Client: The target is a bacterial peptidase A2 domain-containing protein: MPILHVHYDGEGKTPEGKIVKIPPGITLTQHGPVVQVIIGLSQTFSDQLLQQGNALPTPVSGNALIDTGASATCIDDEVAQRIGLPAIDVVSIASASHAVTQQNVYPVQMEIVGSPIRVNVPRAIGANLQVQGIIALIGRDYLQHCTLHYNGIAGSITLSI

The starting minibinder is: MRVDFYDADDLEDAYELAMEFLDEVEEFGDEGAADFAEKLLEDGDMTPAQKARVRRRLRRLLA

Structure prediction before any mutation:
Amino acid sequence: MPILHVHYDGEGKTPEGKIVKIPPGITLTQHGPVVQVIIGLSQTFSDQLLQQGNALPTPVSGNALIDTGASATCIDDEVAQRIGLPAIDVVSIASASHAVTQQNVYPVQMEIVGSPIRVNVPRAIGANLQVQGIIALIGRDYLQHCTLHYNGIAGSITLSI
Amino acid sequence: MRVDFYDADDLEDAYELAMEFLDEVEEFGDEGAADFAEKLLEDGDMTPAQKARVRRRLRRLLA
Repeated sequence: MPILHVHYDGEGKTPEGKIVKIPPGITLTQHGPVVQVIIGLSQTFSDQLLQQGNALPTPVSGNALIDTGASATCIDDEVAQRIGLPAIDVVSIASASHAVTQQNVYPVQMEIVGSPIRVNVPRAIGANLQVQGIIALIGRDYLQHCTLHYNGIAGSITLSI
Repeated sequence: MRVDFYDADDLEDAYELAMEFLDEVEEFGDEGAADFAEKLLEDGDMTPAQKARVRRRLRRLLA
């Protein structure tokens, strides 16, 4: 049974430039349960390209937020474009603002850095995540297969798969 | 952030993860971490000696 355990240690600077430790609970509250990921093309599409003798796209790294509020796993649209992921579908999504938007669908795979865990998402939903400083959301489509413990006291999470 | 990976079906990994949760109890007074250590005693693969060490430390920390 694979288990990922993440401590959210952090550092800040005083106005004088001194480095101070930030309590992990504050870091977790401020940034949420993020993990570093490397995002590339899904396994199925990667296998097809390799069978055709084609090169795989260069993956992109950044933070993904583990998000129980998201029904579906998402990737930032500009990140998907930078990788060169194909848009394999377009779907209609209702947002928290009650607007319905059209969103691309991309075939992605995410490696969680510091682990052998690969999150294969054949139909990741495109979104605008730039303001949040993240490149992906890991949603309930993945989390339904996991046990997630969020420890706000210790500033840690544990994800069992 | 510090990211650690464990396999709970590995004798050493289950023990190491239980000790990580007990470190969280000790550092933060975190009752939730104690519950995870107890789950690993029930479900994780550990030797009797490893389980005895985890139980002894847990009782000391929660006393």

Consultant: All the structures and outcomes here are computer predictions, and none has been confirmed by experiment.

Client: Binder Glu20 rests against target His5, while Glu24 hydrogen-bonds to His5 and Ser156 and touches Ala154. What happens with glutamate 20 to aspartate and glutamate 24 to leucine?

Consultant: The variant ranks lower and has no reliable docked position. Leucine cannot make those hydrogen bonds and aspartate has less reach, so either mutation could be responsible.

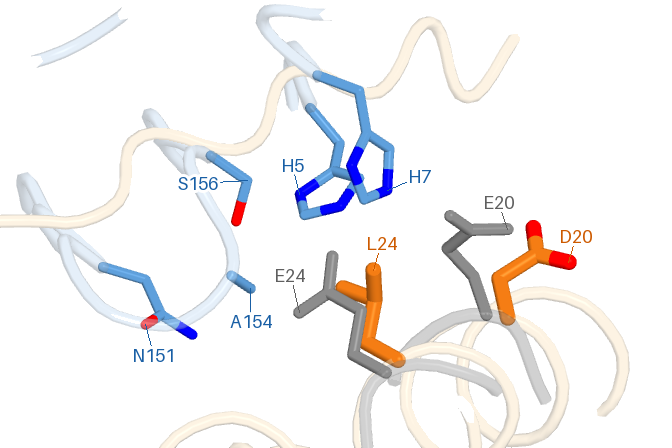
Glutamate 20 to aspartate and glutamate 24 to leucine, overlaid on the parent's pose near target His5, Ala154 and Ser156, with old side chains gray, new ones orange and target residues blue. In every panel, a dashed line is a polar contact in that particular model; the discussion ignores those that don't recur across predictions.

Client: On the binder's helices, Phe21 leans on target His5 and Phe36 on His149. How about phenylalanine 21 to arginine with phenylalanine 36 to leucine?

Consultant: Computed binding goes down, and the binder's placement becomes uncertain. Losing a ring against either histidine might explain it, but this pair cannot tell us which.

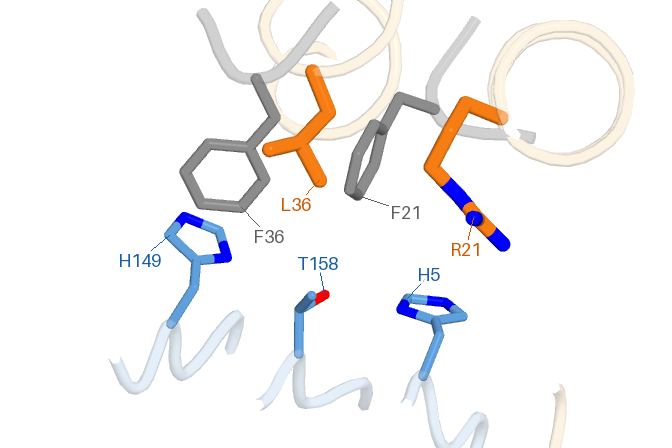
Phenylalanine 21 to arginine and phenylalanine 36 to leucine, with target His5, His149 and Thr158.

Client: Phe5, in the binder's strand, sits against target Pro2, Ser115, Pro116 and Ile117. What does phenylalanine 5 to valine do?

Consultant: It is predicted to destabilize the complex, and no dependable pose emerges. Valine is probably too small to span this largely nonpolar patch.

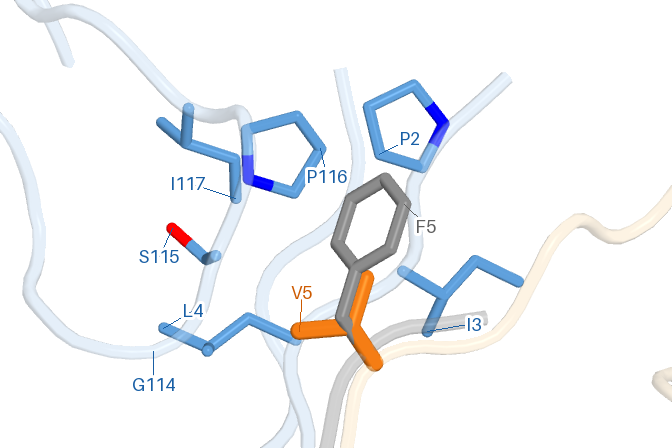
Phenylalanine 5 to valine, with target Pro2, Ser115, Pro116 and Ile117.

Client: And phenylalanine 36 to leucine alone, at the contact with target His149?

Consultant: Predicted affinity increases, so this becomes the parent sequence. Leucine keeps the His149 contact and may simply fit more comfortably. That points to Arg21 as the likely problem in the earlier pair.

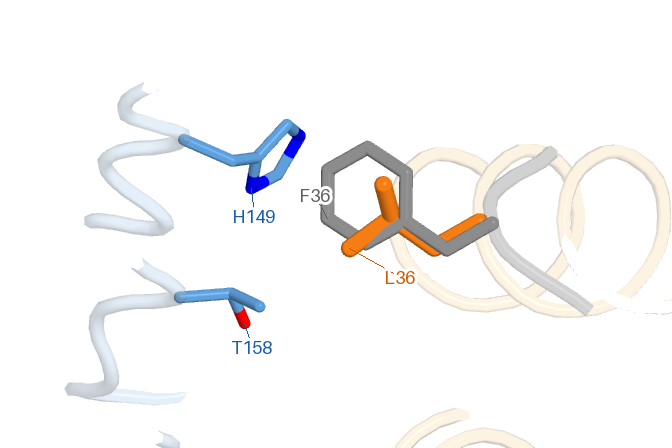
Phenylalanine 36 to leucine, with target His149 and Thr158.

Client: Asp30, in the loop between the binder's helices, hydrogen-bonds to target Asn151 and touches Ile153. What about aspartate 30 to serine?

Consultant: Predicted binding is sharply reduced, with no trustworthy pose. In this parent sequence, the hold on Asn151 may depend on aspartate.

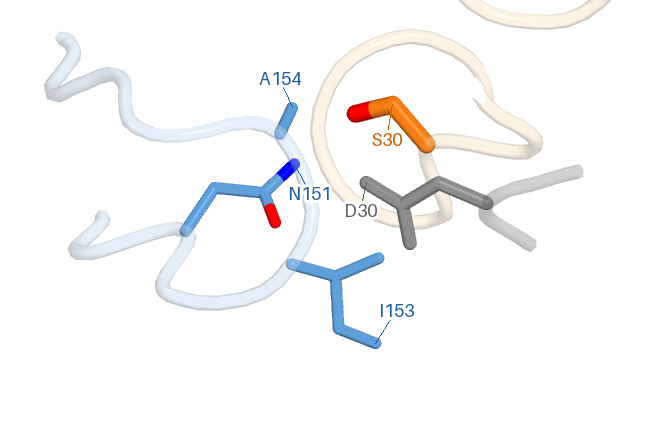
Aspartate 30 to serine, overlaid on the parent's pose near target Asn151, Ile153 and Ala154.

Client: Binder Asp4 pairs through its backbone with target His5, and Ala33 only grazes Asn151. Suppose we combine aspartate 4 to phenylalanine and alanine 33 to serine?

Consultant: The variant ranks higher, and both mutations carry forward. Phe4 keeps the backbone pairing, while Ser33 adds a hydrogen bond to Asn151. That bond could help, as could phenylalanine's greater preference for strands, but their contributions cannot be separated.

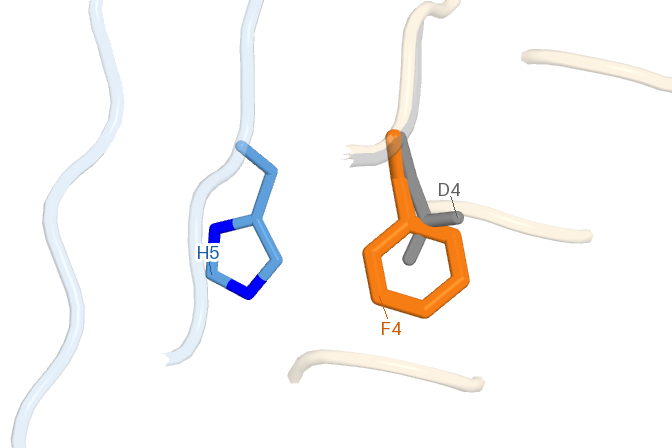
Aspartate 4 to phenylalanine, with target His5.

Client: Back at the binder ring against target His5, how does phenylalanine 21 to threonine fare?

Consultant: Computed binding goes down. Thr21 makes no lasting target contact. Binder Glu24 trades its bond to Ser156 for one to His7, Leu36 moves from His149 to Thr158, and Phe28 leaves Pro24. The large ring may help position both helices.

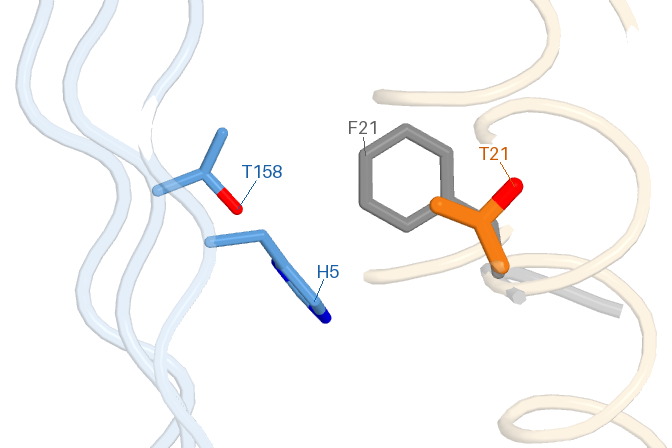
Phenylalanine 21 to threonine, with target His5 and Thr158.

Client: Binder Val3 nestles against target Leu4, Val6 and Gly114, and Phe21 still meets His5. What comes of valine 3 to threonine plus phenylalanine 21 to glutamine?

Consultant: Predicted affinity decreases steeply, and the docking is unreliable. Both mutations make nonpolar contacts more polar. The earlier variants cast suspicion on Gln21, though this pair does not isolate it.

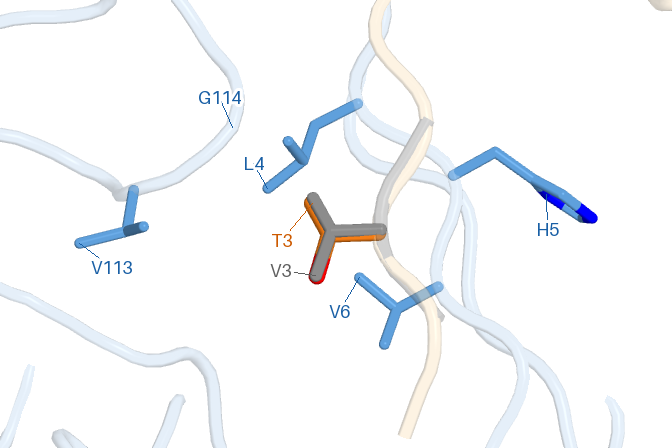
Valine 3 to threonine, with target Leu4, Val6 and Gly114.

Client: Binder Asp7 hydrogen-bonds to the backbone of target Met1. What about aspartate 7 to leucine?

Consultant: Predicted binding is essentially unchanged, so the parent sequence stays. Leu7 settles against target Pro2, while both it and binder Asp9 lose the bonds to Met1. The new nonpolar contact may offset those losses.

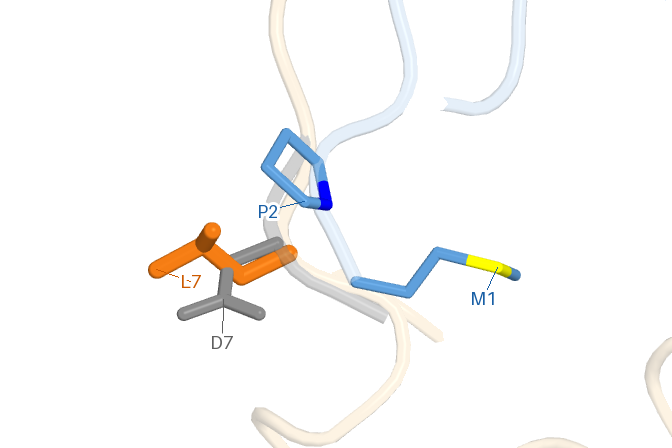
Aspartate 7 to leucine, with target Met1 and Pro2.

Client: What if valine 3 to threonine comes alone, beside target Leu4, Val6 and Gly114?

Consultant: That is predicted to stabilize the complex, and it joins the parent sequence. Thr3 keeps Leu4 and Val6 but loses Gly114. Elsewhere, binder Met1 reaches target Gln36 and binder Glu20 reaches His7. Threonine shares valine's branched, strand-friendly shape and may allow a small adjustment in fit. The preceding pair with Gln21 therefore probably suffered from the glutamine.

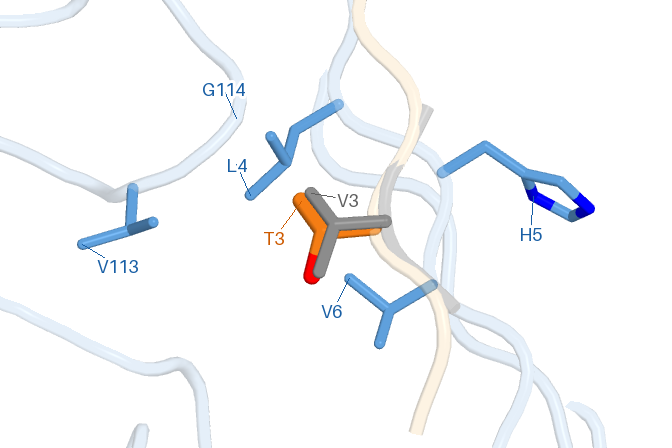
Valine 3 to threonine, with target Leu4, Val6, Val113 and Gly114.

Client: How does phenylalanine 21 to leucine affect the binder's contact with target His5?

Consultant: The variant ranks far lower. Leu21 scarcely reaches His5, and binder Glu20 loses its contact there too. Being hydrophobic seems insufficient: every replacement tried here lacks phenylalanine's broad aromatic face.

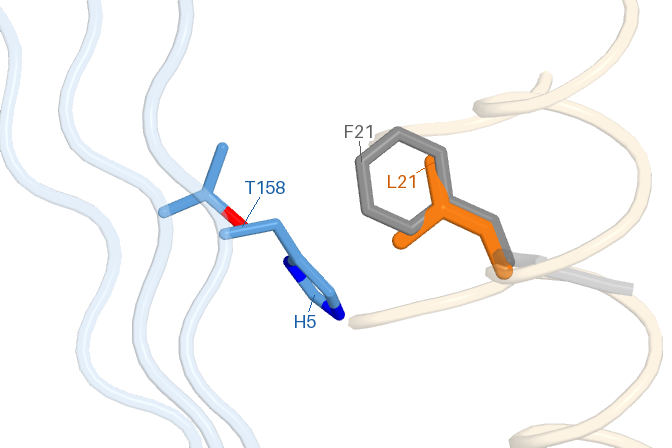
Phenylalanine 21 to leucine, with target His5 and Thr158.

Client: Asp9, in the loop after the binder's strand, hydrogen-bonds to the backbone of target Met1. And aspartate 9 to glutamate?

Consultant: Predicted binding is reduced. Glu9 only brushes Met1, and binder Glu20 comes away from His5. The charge is the same, so the extra length probably misplaces the carboxylate.

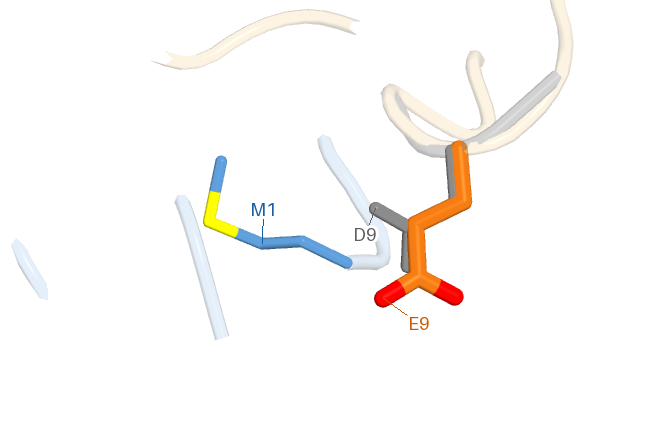
Aspartate 9 to glutamate, with target Met1.

Client: In the current parent sequence, Phe4 pairs with target His5 and also lies against His7. What does phenylalanine 4 to leucine give?

Consultant: Predicted affinity decreases. The backbone pairing survives, and binder Met1 even gains a backbone bond to target Asp9, but the His7 contact disappears. A ring seems better suited to that histidine.

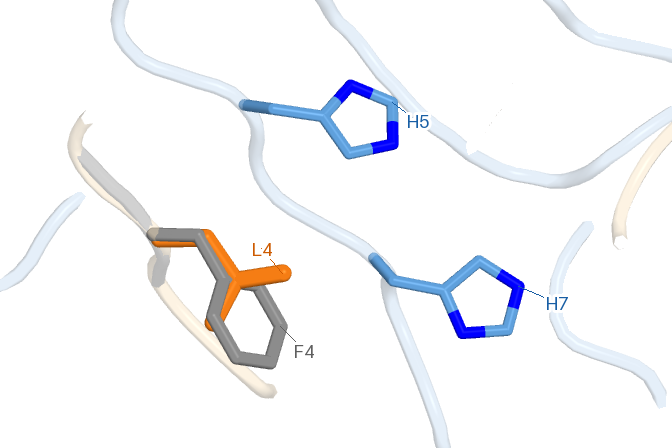
Phenylalanine 4 to leucine, with target His5 and His7.

Client: And phenylalanine 4 to tyrosine, next to the same two target histidines?

Consultant: It ranks about level with the parent sequence, which keeps Phe4. Tyrosine preserves both the His5 pairing and the His7 contact, suggesting that the ring matters and the hydroxyl adds little.

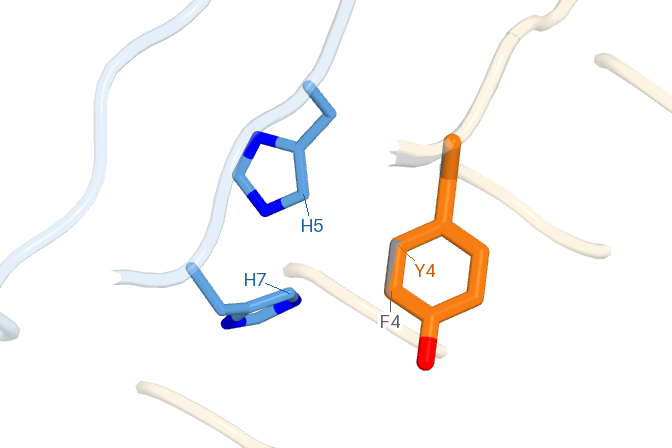
Phenylalanine 4 to tyrosine, with target His5 and His7.

Client: Binder Asp30 still bonds to target Asn151 and touches Ile153. What does aspartate 30 to serine do in this parent sequence?

Consultant: This time computed binding goes up, and the mutation is kept. Ser30 retains both contacts, and binder Phe28 now reaches Ile153. Since the earlier attempt, the binder has acquired Thr3, Phe4 and Ser33. The second bond to Asn151, from Ser33, may let a smaller residue work here, though no variant isolates that explanation.

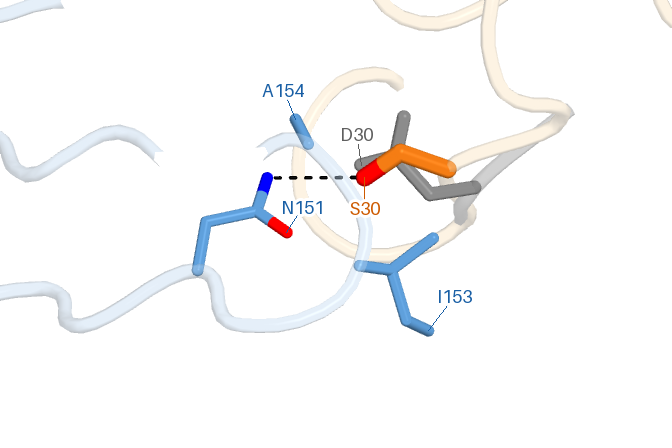
Aspartate 30 to serine, with target Asn151, Ile153 and Ala154.

Client: Binder Ala8 makes a backbone bond with target Met1 and touches both Met1 and Ile3. What about alanine 8 to isoleucine?

Consultant: Computed binding holds steady, and Ala8 stays. Isoleucine makes the same contacts, so its added bulk appears to be tolerated without benefit.

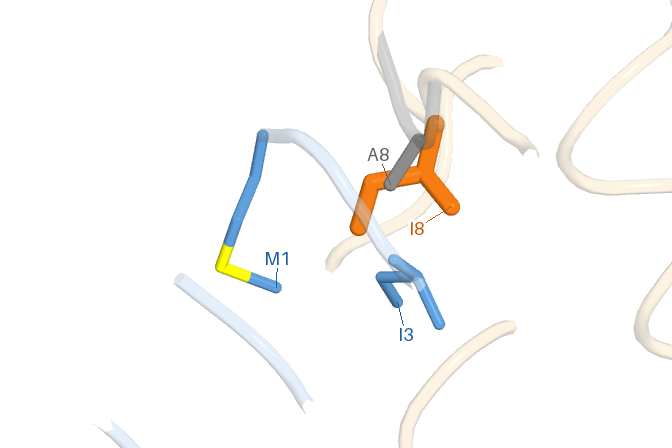
Alanine 8 to isoleucine, with target Met1 and Ile3.

Client: Met46 lies in a binder loop and has no persistent target contact. What happens with methionine 46 to leucine?

Consultant: Predicted affinity is about the same, and the mutation is not kept. Leu46 also stays clear of the target, which probably explains the result, although binder Phe28 loses its contact with Ile153.

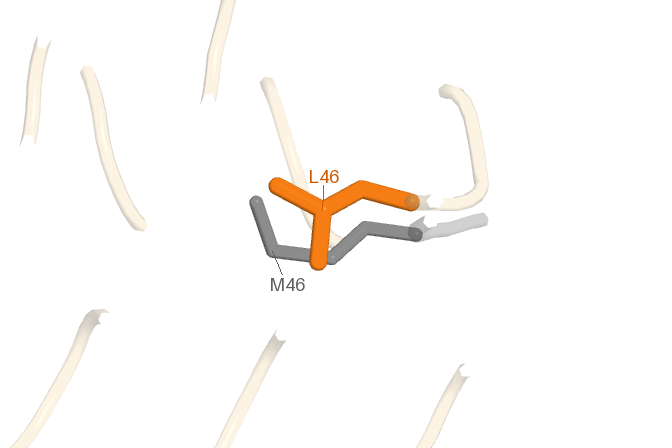
Methionine 46 to leucine, with no target residue near enough to show.

Client: Which design comes out best overall?

Consultant: The one carrying valine 3 to threonine, aspartate 4 to phenylalanine, aspartate 30 to serine, alanine 33 to serine and phenylalanine 36 to leucine. It ranks far higher than the start, with a confidently predicted interface.

Its sequence is: MRTFFYDADDLEDAYELAMEFLDEVEEFGSEGSADLAEKLLEDGDMTPAQKARVRRRLRRLLA

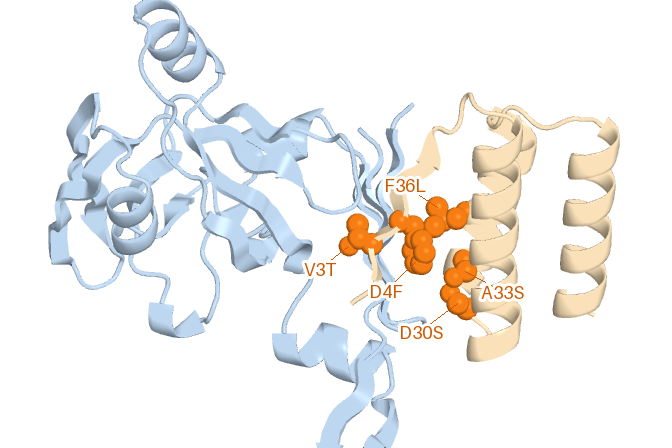
The final complex, with the target pale blue, the binder pale orange and side chains that differ from the start as orange spheres.

Client: So what does this target want from a binder?

Consultant: The predictions favor a strand that pairs along the target's first residues, with backbone bonds from binder positions 2, 4, 6 and 8 to His7, His5, Ile3 and Met1. Along it, they favor threonine at 3, an aromatic ring at 4, and phenylalanine at 5 to cover target Pro2, Pro116 and Ile117. Just beyond it, aspartate suits position 9 better than glutamate.

From the binder's first helix, they favor Phe21 against target His5, and keeping Glu24, which bonds to His5 and Ser156, although Glu24 was only changed together with Glu20. Further along, they favor serines at 30 and 33 bonding to target Asn151, and leucine at 36 against His149. Binder positions 7, 8 and 46 tolerate the replacements tried.

The changes to avoid are giving up the rings at 5 or 21, putting leucine at 4, and lengthening Asp9. Ser30 also needs care, because it is predicted to help only once Thr3, Phe4 and Ser33 are in place.